Student: A lone tryptophan sits among the arginines of this site on formamidopyrimidine-DNA glycosylase, a DNA repair enzyme from Gammaproteobacteria. The target sequence is: MPELPEVETSRRGIEPHLVGATILHAVVRNGRLRWPVSEEIYRLSDQPVLSVQRRAKYLLLELPEGWIIIHLGMSGSLRILPEELPPEKHDHVDLVMSNGKVLRYTDPRRFGAWLWTKELEGHMC

Our first template, a 65-residue minibinder, is: QELSAEELDALAEREAYALFRQFETTGEDPEVVLAKFIAILEKYGVNMDPDVFLESLLDWREENQ

This is the structural model for those sequences.
């Protein structure tokens, strides 16, 4: 469902709100996705977002400590929302940002993925 | 011609998406649909938790009844 153009639209939509802001922490409400959400994501703390990149259908958030790799799967989406907006049933992961917003991942079918790598080159090959 | 692990995963993904969409249209028994999903995983040698797929079928059915 999210194809390359939709993934690029997501990258462009979220980038201005993430780059220059800091991830204070993540909230993982359901970590049982295509693969379990990576443990490093549960432990995120005070990580500035350095870039938002895309490689194929993967979104890549660059942090000083490594990279968050997001795949939207069949039905996944990302939204930038005010922090006070309550989550709904299929809102599985939030990145709580220093600017009063959250990056909210919604996926009713849970075919997406939230992965971590310290270095892209060895992981993505 | 060989297919990489990424190419096999993408093919399995496309077939799994098509299977789910067919389920949304037909309302086929979730256990039968799950068996078809497992066959897709075996066909492409893809490692994914089939219980997540089953839970998604049941969630969809509950939400659309």
């Amino acid at each position: 469902m999210p194809e390359l153009p939709e993934v690029e639209t997501s990258r462009r939509g979220i980038e201005p709100h993430l780059v220059g802001a800091t991830i204070l922490h993540a909230v993982v409400r359901n970590g049982r996705l295509r693969w379990p959400v990576s443990e490093e994501i549960y432990r995120l703390s005070d990580q500035p977002v350095l870039s938002v990149q895309r490689r194929a259908k993967y979104l890549l958030l660059e942090l000083p400590e490594g990279w968050i790799i997001i795949h939207l799967g069949m039905s996944g989406s990302l939204r930038i929302l005010p922090e006070e907006l309550p989550p709904e049933k299929h809102d599985h992961v939030d990145l709580v940002m220093s600017n009063g917003k959250v990056l909210r991942y919604t996926d009713p079918r849970r075919f997406g993925a939230w992965l971590w790598t310290k270095e892209l080159e060895g992981h993505m090959c | 011609q060989e297919l990489s692990a990424e190419e096999l995963d993408a093919l399995a993904e496309r077939e799994a998406y098509a299977l789910f969409r067919q389920f949304e249209t037909t309302g086929e028994d979730p256990e039968v649909v799950l068996a078809k999903f497992i066959a897709i995983l075996e066909k492409y040698g893809v490692n994914m938790d089939p219980d997540v797929f089953l839970e998604s079928l049941l969630d969809w059915r509950e939400e659309n009844q």

How should I judge replacements in the binder?

Tutor: Compare each with the template, the best design so far. All structures and effects on binding here are computed from a model's assessment of the interface, not measured.

Student: The first step changes arginine 21 to phenylalanine and glutamate 63 to alanine. Arg21 grazes target Met74, while Glu63 forms a salt bridge with target Lys89 and a hydrogen bond with its neighbour His90.

Tutor: Predicted affinity falls sharply, and no reliable pose emerges. Losing Glu63's polar contacts may matter, but either replacement could be responsible.

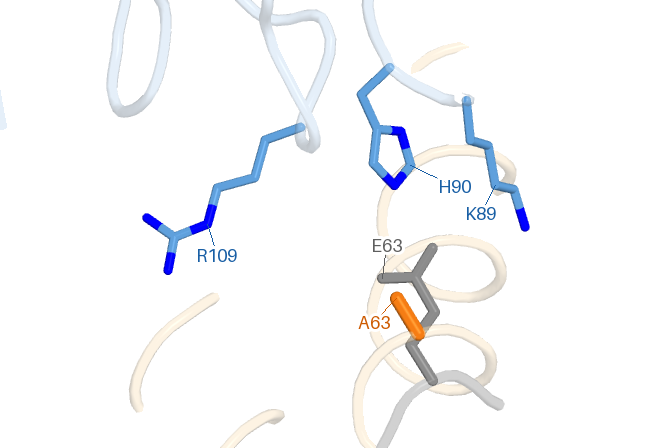
Glutamate 63 to alanine, with the old side chain gray, the new one orange, and target Lys89, His90 and Arg109 blue. Only one of the repeated predictions is pictured each time, with dashes for its possible hydrogen bonds; only those that persist from model to model count as bonds in the text.

Student: What about aspartate 9 to histidine with phenylalanine 20 to arginine? In helix 1, Asp9 pairs with target Arg34, and Phe20 rests against target Met74 and Arg109.

Tutor: That is a large predicted loss, with the binder's placement uncertain. Removing an acid while adding a positive charge probably suits this basic site poorly.

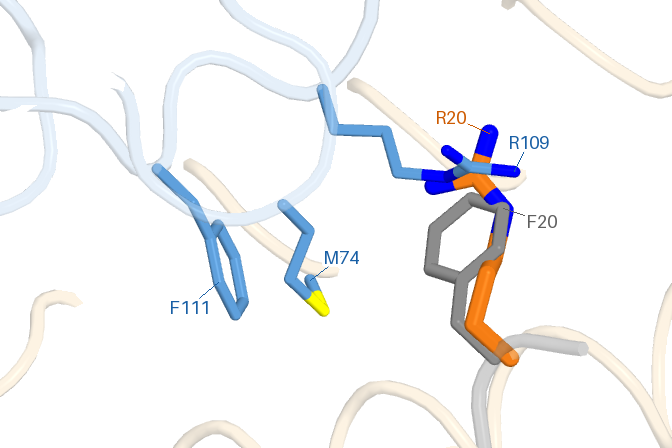
Phenylalanine 20 to arginine, beside target Met74, Arg109 and Phe111.

Student: Binder Glu13 also forms a salt bridge with target Arg34. What does glutamate 13 to tyrosine do?

Tutor: The modelled interface deteriorates, and the pose is unresolved. Tyrosine cannot supply the negative charge that the arginine presumably favors.

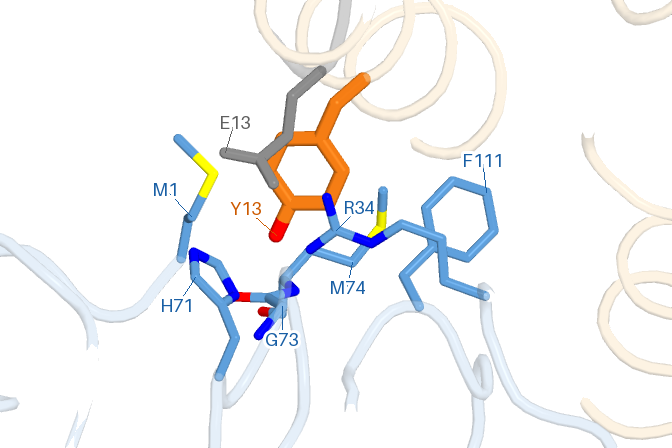
Glutamate 13 to tyrosine, near target Arg34, His71 and Met74.

Student: And tyrosine 17 to arginine? Tyr17 lies against target Gly73, Met74 and Phe111, hydrogen bonding to the backbone of the first two.

Tutor: Predicted affinity is lower. There is no dependable pose to inspect, but a flexible cation seems a poor substitute for a ring on that largely nonpolar patch.

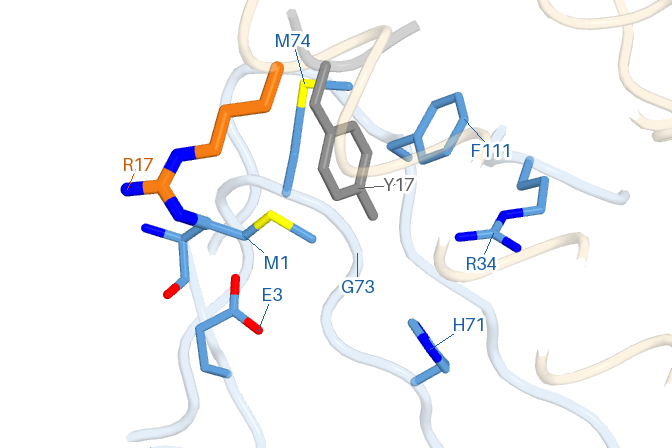
Tyrosine 17 to arginine, with target Gly73, Met74 and Phe111.

Student: In binder helix 3, Glu55 forms salt bridges with target Arg32 and Arg110. Suppose we change glutamate 55 to alanine.

Tutor: The result is a poorer predicted binder. Alanine only brushes target Arg110, so the missing charge pairs are the likely cause.

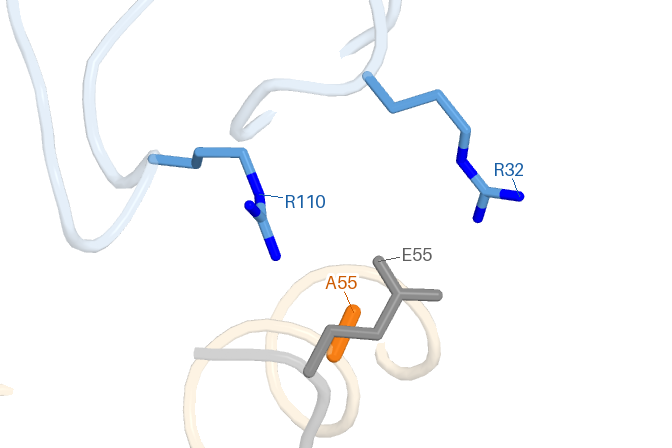
Glutamate 55 to alanine, beside target Arg32 and Arg110.

Student: How does arginine 21 to leucine fare, given Arg21's faint contact with target Met74?

Tutor: Predicted affinity falls, and the binder has no settled placement. So marginal a contact does not explain this. The starting design remains the template.

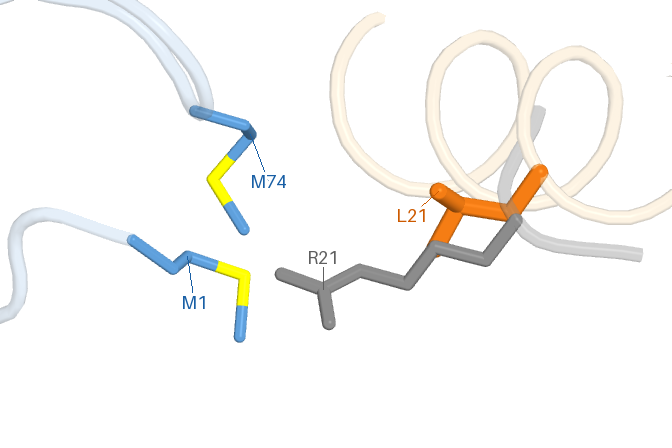
Arginine 21 to leucine, near target Met1 and Met74.

Student: The next step combines glutamate 6 to phenylalanine and alanine 10 to aspartate, in helix 1. Glu6 scarcely reaches target Met124, and Ala10 has no consistent partner.

Tutor: The modelled interface improves, and this becomes the template. Phe6 packs against target Tyr58 and Met124, and Asp10 forms a salt bridge with target Lys57. Elsewhere, binder Arg14 now pairs with target Glu3. Both nonpolar burial and charge matching could contribute, and their shares cannot be separated.

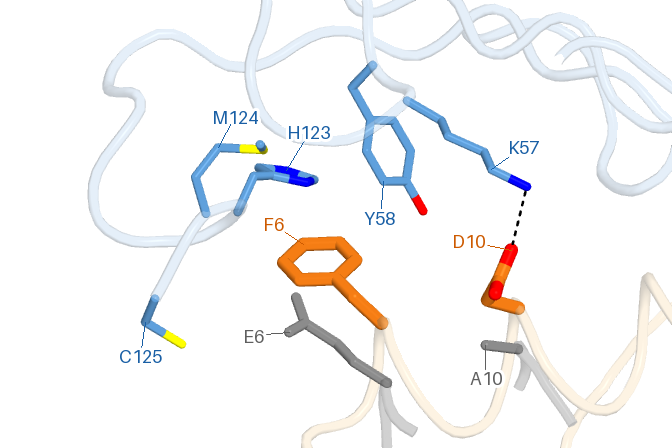
Glutamate 6 to phenylalanine and alanine 10 to aspartate, with target Lys57, Tyr58 and Met124.

Student: Met48, in a binder loop, lies against target Arg34 and Phe111. What happens with methionine 48 to tryptophan?

Tutor: Predicted affinity rises, so Trp48 joins the template. It contacts target Arg34 and Trp35, the site's tryptophan. A broad indole ring plausibly offers more surface to both the arginine and its aromatic neighbour.

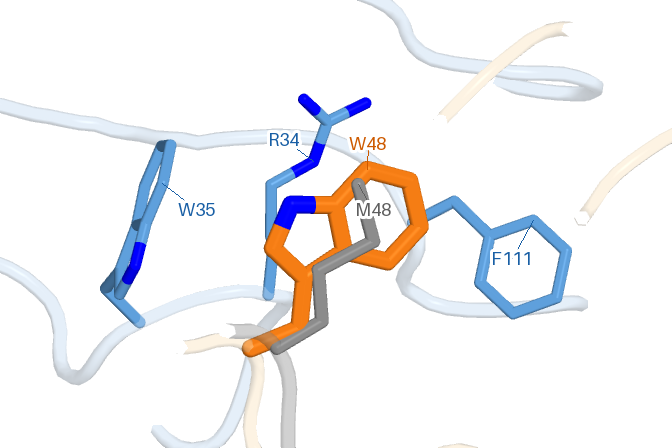
Methionine 48 to tryptophan, among target Arg34, Trp35 and Phe111.

Student: What of aspartate 51 to leucine, in helix 3? Asp51 just skims target Arg32.

Tutor: Predicted affinity is essentially unchanged, and the template stays. Leucine also skims that arginine, while binder Asp49 gains a salt bridge to it. Position 51 appears peripheral.

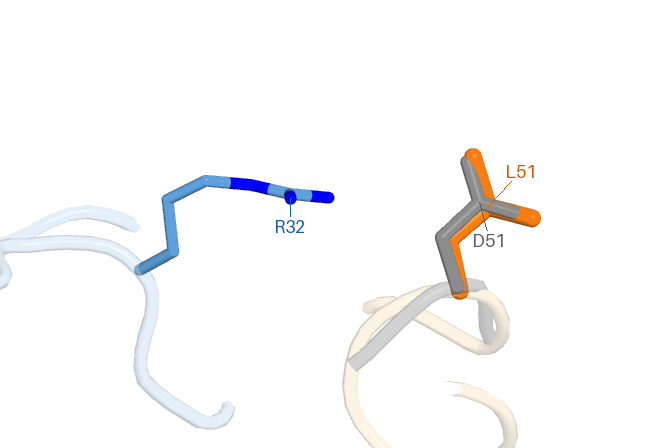
Aspartate 51 to leucine, beside target Arg32.

Student: Now take tryptophan 48 to methionine with valine 52 to threonine. Trp48 touches target Arg34 and Trp35, and Val52, in helix 3, nestles against target Arg32, Leu33 and Arg110.

Tutor: Together they bring a predicted loss. Met48 keeps target Arg34 but loses Trp35, while Thr52 hydrogen bonds to the target backbone at Arg32 and Leu33. The lost ring is a suspect, though this step alone cannot assign blame.

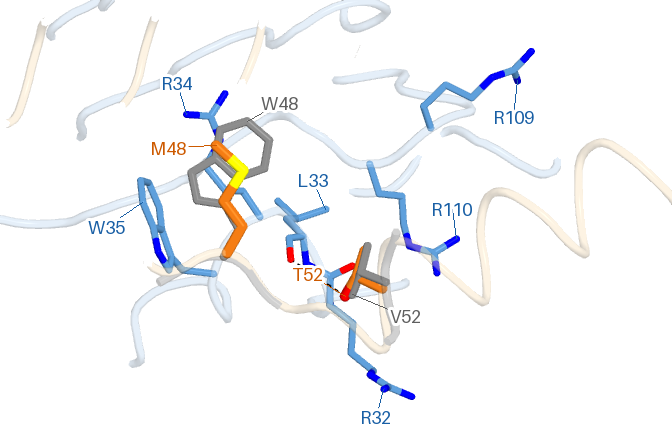
Valine 52 to threonine and tryptophan 48 to methionine, with target Arg32, Leu33, Arg34 and Trp35.

Student: And valine 52 to threonine alone, starting from those same contacts?

Tutor: Predicted affinity holds about level, and the template keeps valine. Threonine, similar in shape, still packs against target Leu33 and Arg110 and hydrogen bonds to that leucine's backbone. This points to the removal of Trp48 as the previous step's problem.

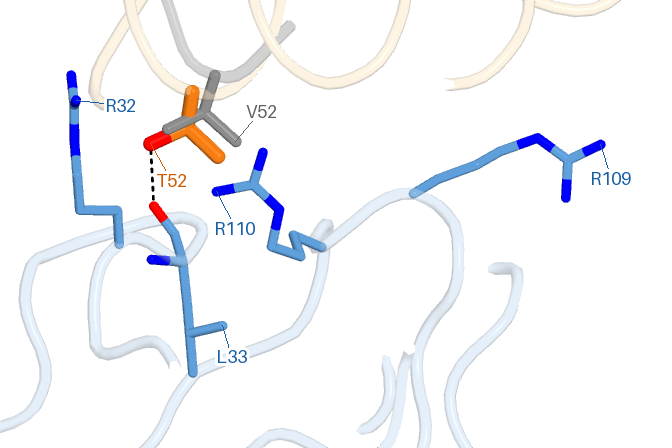
Valine 52 to threonine, near target Arg32, Leu33 and Arg110.

Student: In the current template, Asp9 hydrogen bonds to target Tyr58. What follows from aspartate 9 to glutamate?

Tutor: It gives a predicted gain and is carried forward. Glu9 keeps that bond, packs against the same tyrosine, and forms a salt bridge with target Arg34. The extra methylene probably lets one acid reach both partners.

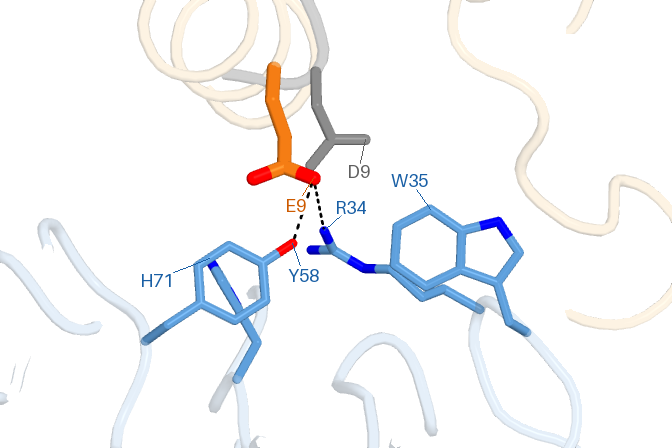
Aspartate 9 to glutamate, with target Arg34 and Tyr58.

Student: Binder Trp48 now contacts target Arg34, Trp35 and Phe111. How about tryptophan 48 to aspartate?

Tutor: The modelled interface deteriorates badly. Asp48 forms a salt bridge with target Arg34 but leaves both aromatic residues, and binder Glu9 loses its own bridge to that arginine. The new acid apparently displaces an existing charge pair while sacrificing packing.

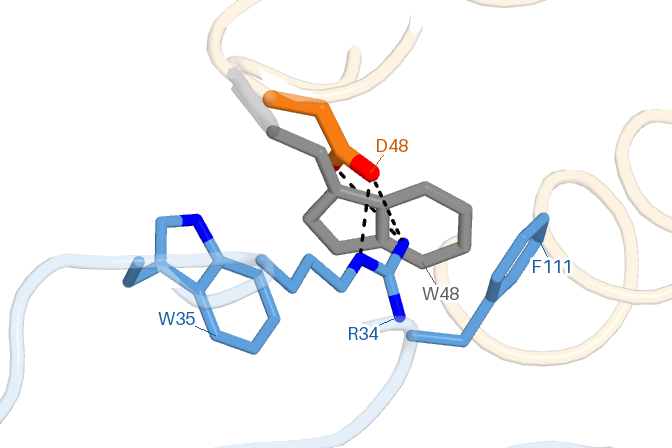
Tryptophan 48 to aspartate, among target Arg34, Trp35 and Phe111.

Student: What about aspartate 10 to asparagine plus tryptophan 48 to isoleucine? Asp10 pairs with target Lys57, and Trp48 has the partners just named.

Tutor: Predicted affinity is much lower. Asn10 hardly meets target Lys57, and Ile48 reaches target Arg34 and Phe111 but misses Trp35. Binder Asn47 also loses its hydrogen bond to that tryptophan. Lost charge and lost aromatic surface may both count.

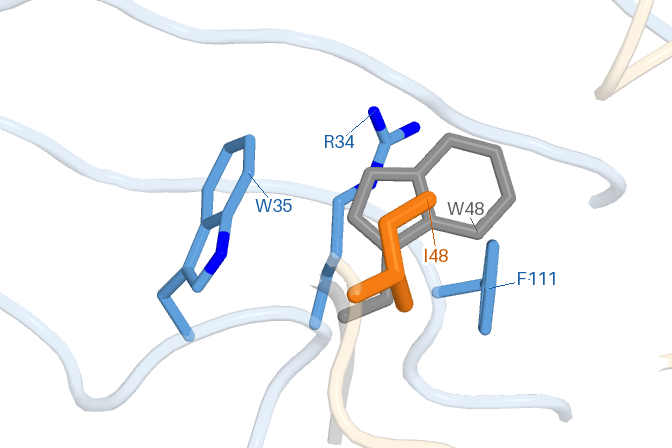
Tryptophan 48 to isoleucine, beside target Arg34, Trp35 and Phe111.

Student: Binder Phe20 leans on target Arg109. What does phenylalanine 20 to glutamine change?

Tutor: There is no clear predicted gain or loss, so Phe20 stays. Glutamine leans on the same arginine, suggesting that this contact does not require a ring.

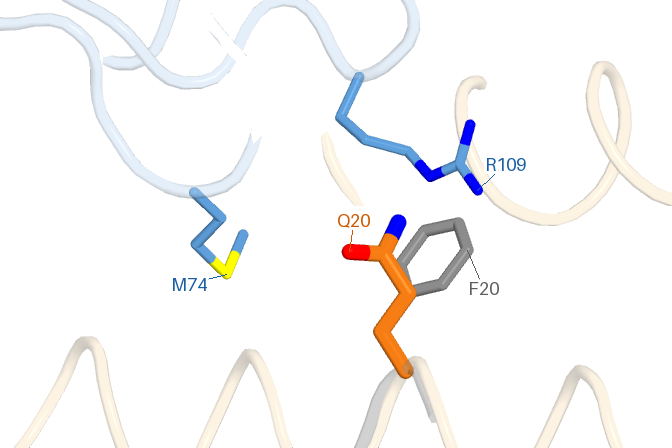
Phenylalanine 20 to glutamine, near target Met74 and Arg109.

Student: Ser56, in binder helix 3, also sits against target Arg109. And serine 56 to glutamine?

Tutor: That makes a far poorer predicted binder. Gln56 touches target Arg109 and Arg110, but binder Glu63 loses its hydrogen bond to target His90. The longer side chain may nudge the helix, though the contacts hardly explain so large an effect.

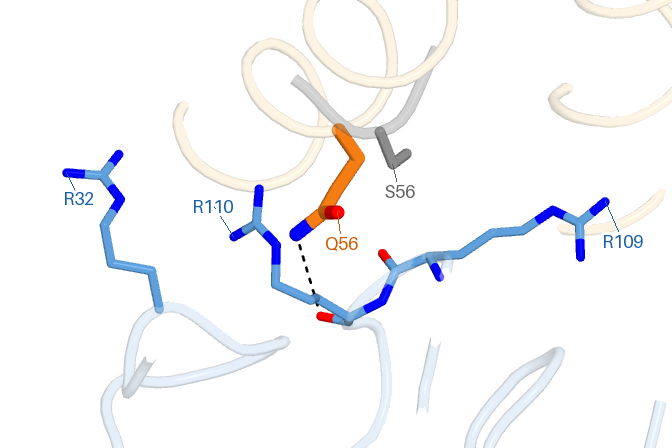
Serine 56 to glutamine, with target Arg32, Arg109 and Arg110.

Student: Consider phenylalanine 20 to tyrosine with phenylalanine 53 to tyrosine. Phe20 contacts target Arg109, and Phe53, in helix 3, contacts target Phe111.

Tutor: Predicted affinity falls. Tyr20 spreads across target Met74, Arg109 and Phe111, and Tyr53 keeps the old partner, but binder Arg14 loses target Met1 and Glu3. The added hydroxyls may shift how the binder sits, and neither can be singled out.

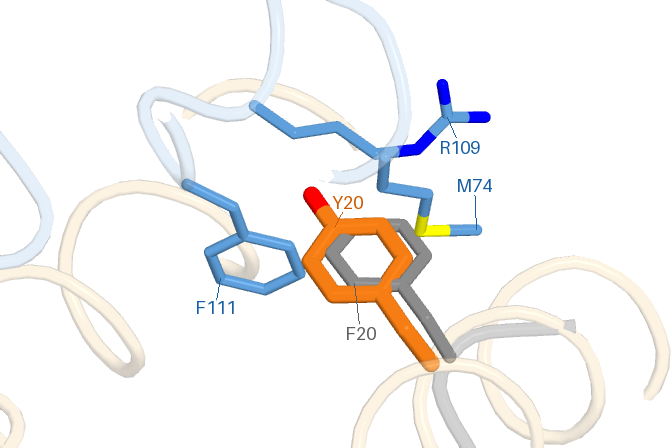
Phenylalanine 20 to tyrosine, beside target Met74, Arg109 and Phe111.

Student: Which design is best overall?

Tutor: The template carrying Phe6, Glu9, Asp10 and Trp48, a far better predicted binder than the start: QELSAFELEDLAEREAYALFRQFETTGEDPEVVLAKFIAILEKYGVNWDPDVFLESLLDWREENQ

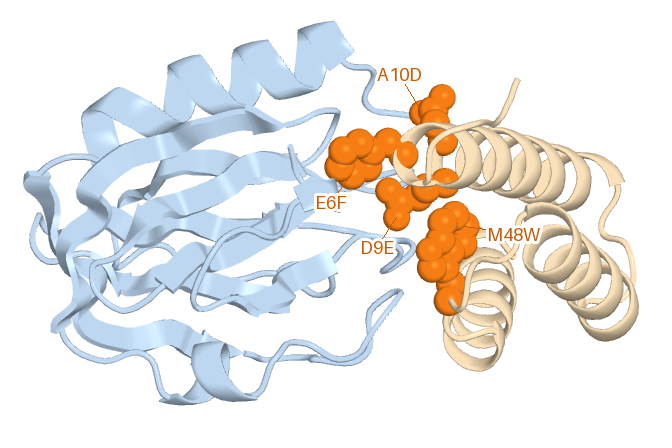
The whole final complex, with the target pale blue, the binder pale orange, and side chains that differ from the start as orange spheres.

Student: So what does this target want from a binder?

Tutor: The predictions favor acids placed to reach its basic residues: binder Glu9 and Glu13 at target Arg34, and binder Glu55 at target Arg32 and Arg110. Binder Asp10 and Glu63 fit that pattern at target Lys57 and Lys89, although neither is changed alone.

They also favor aromatic packing, with binder Trp48 against target Arg34, Trp35 and Phe111, binder Tyr17 against target Met74, and possibly binder Phe6 against target Tyr58. On the binder, position 52 accepts valine or threonine, 20 accepts phenylalanine or glutamine, and 51 tolerates leucine.

The modelled results argue against smaller residues at binder position 48, even an acid that forms a salt bridge, and against arginine at 17 or leucine at 21. At 56 they favor keeping the small serine, even though glutamine touches more of the target.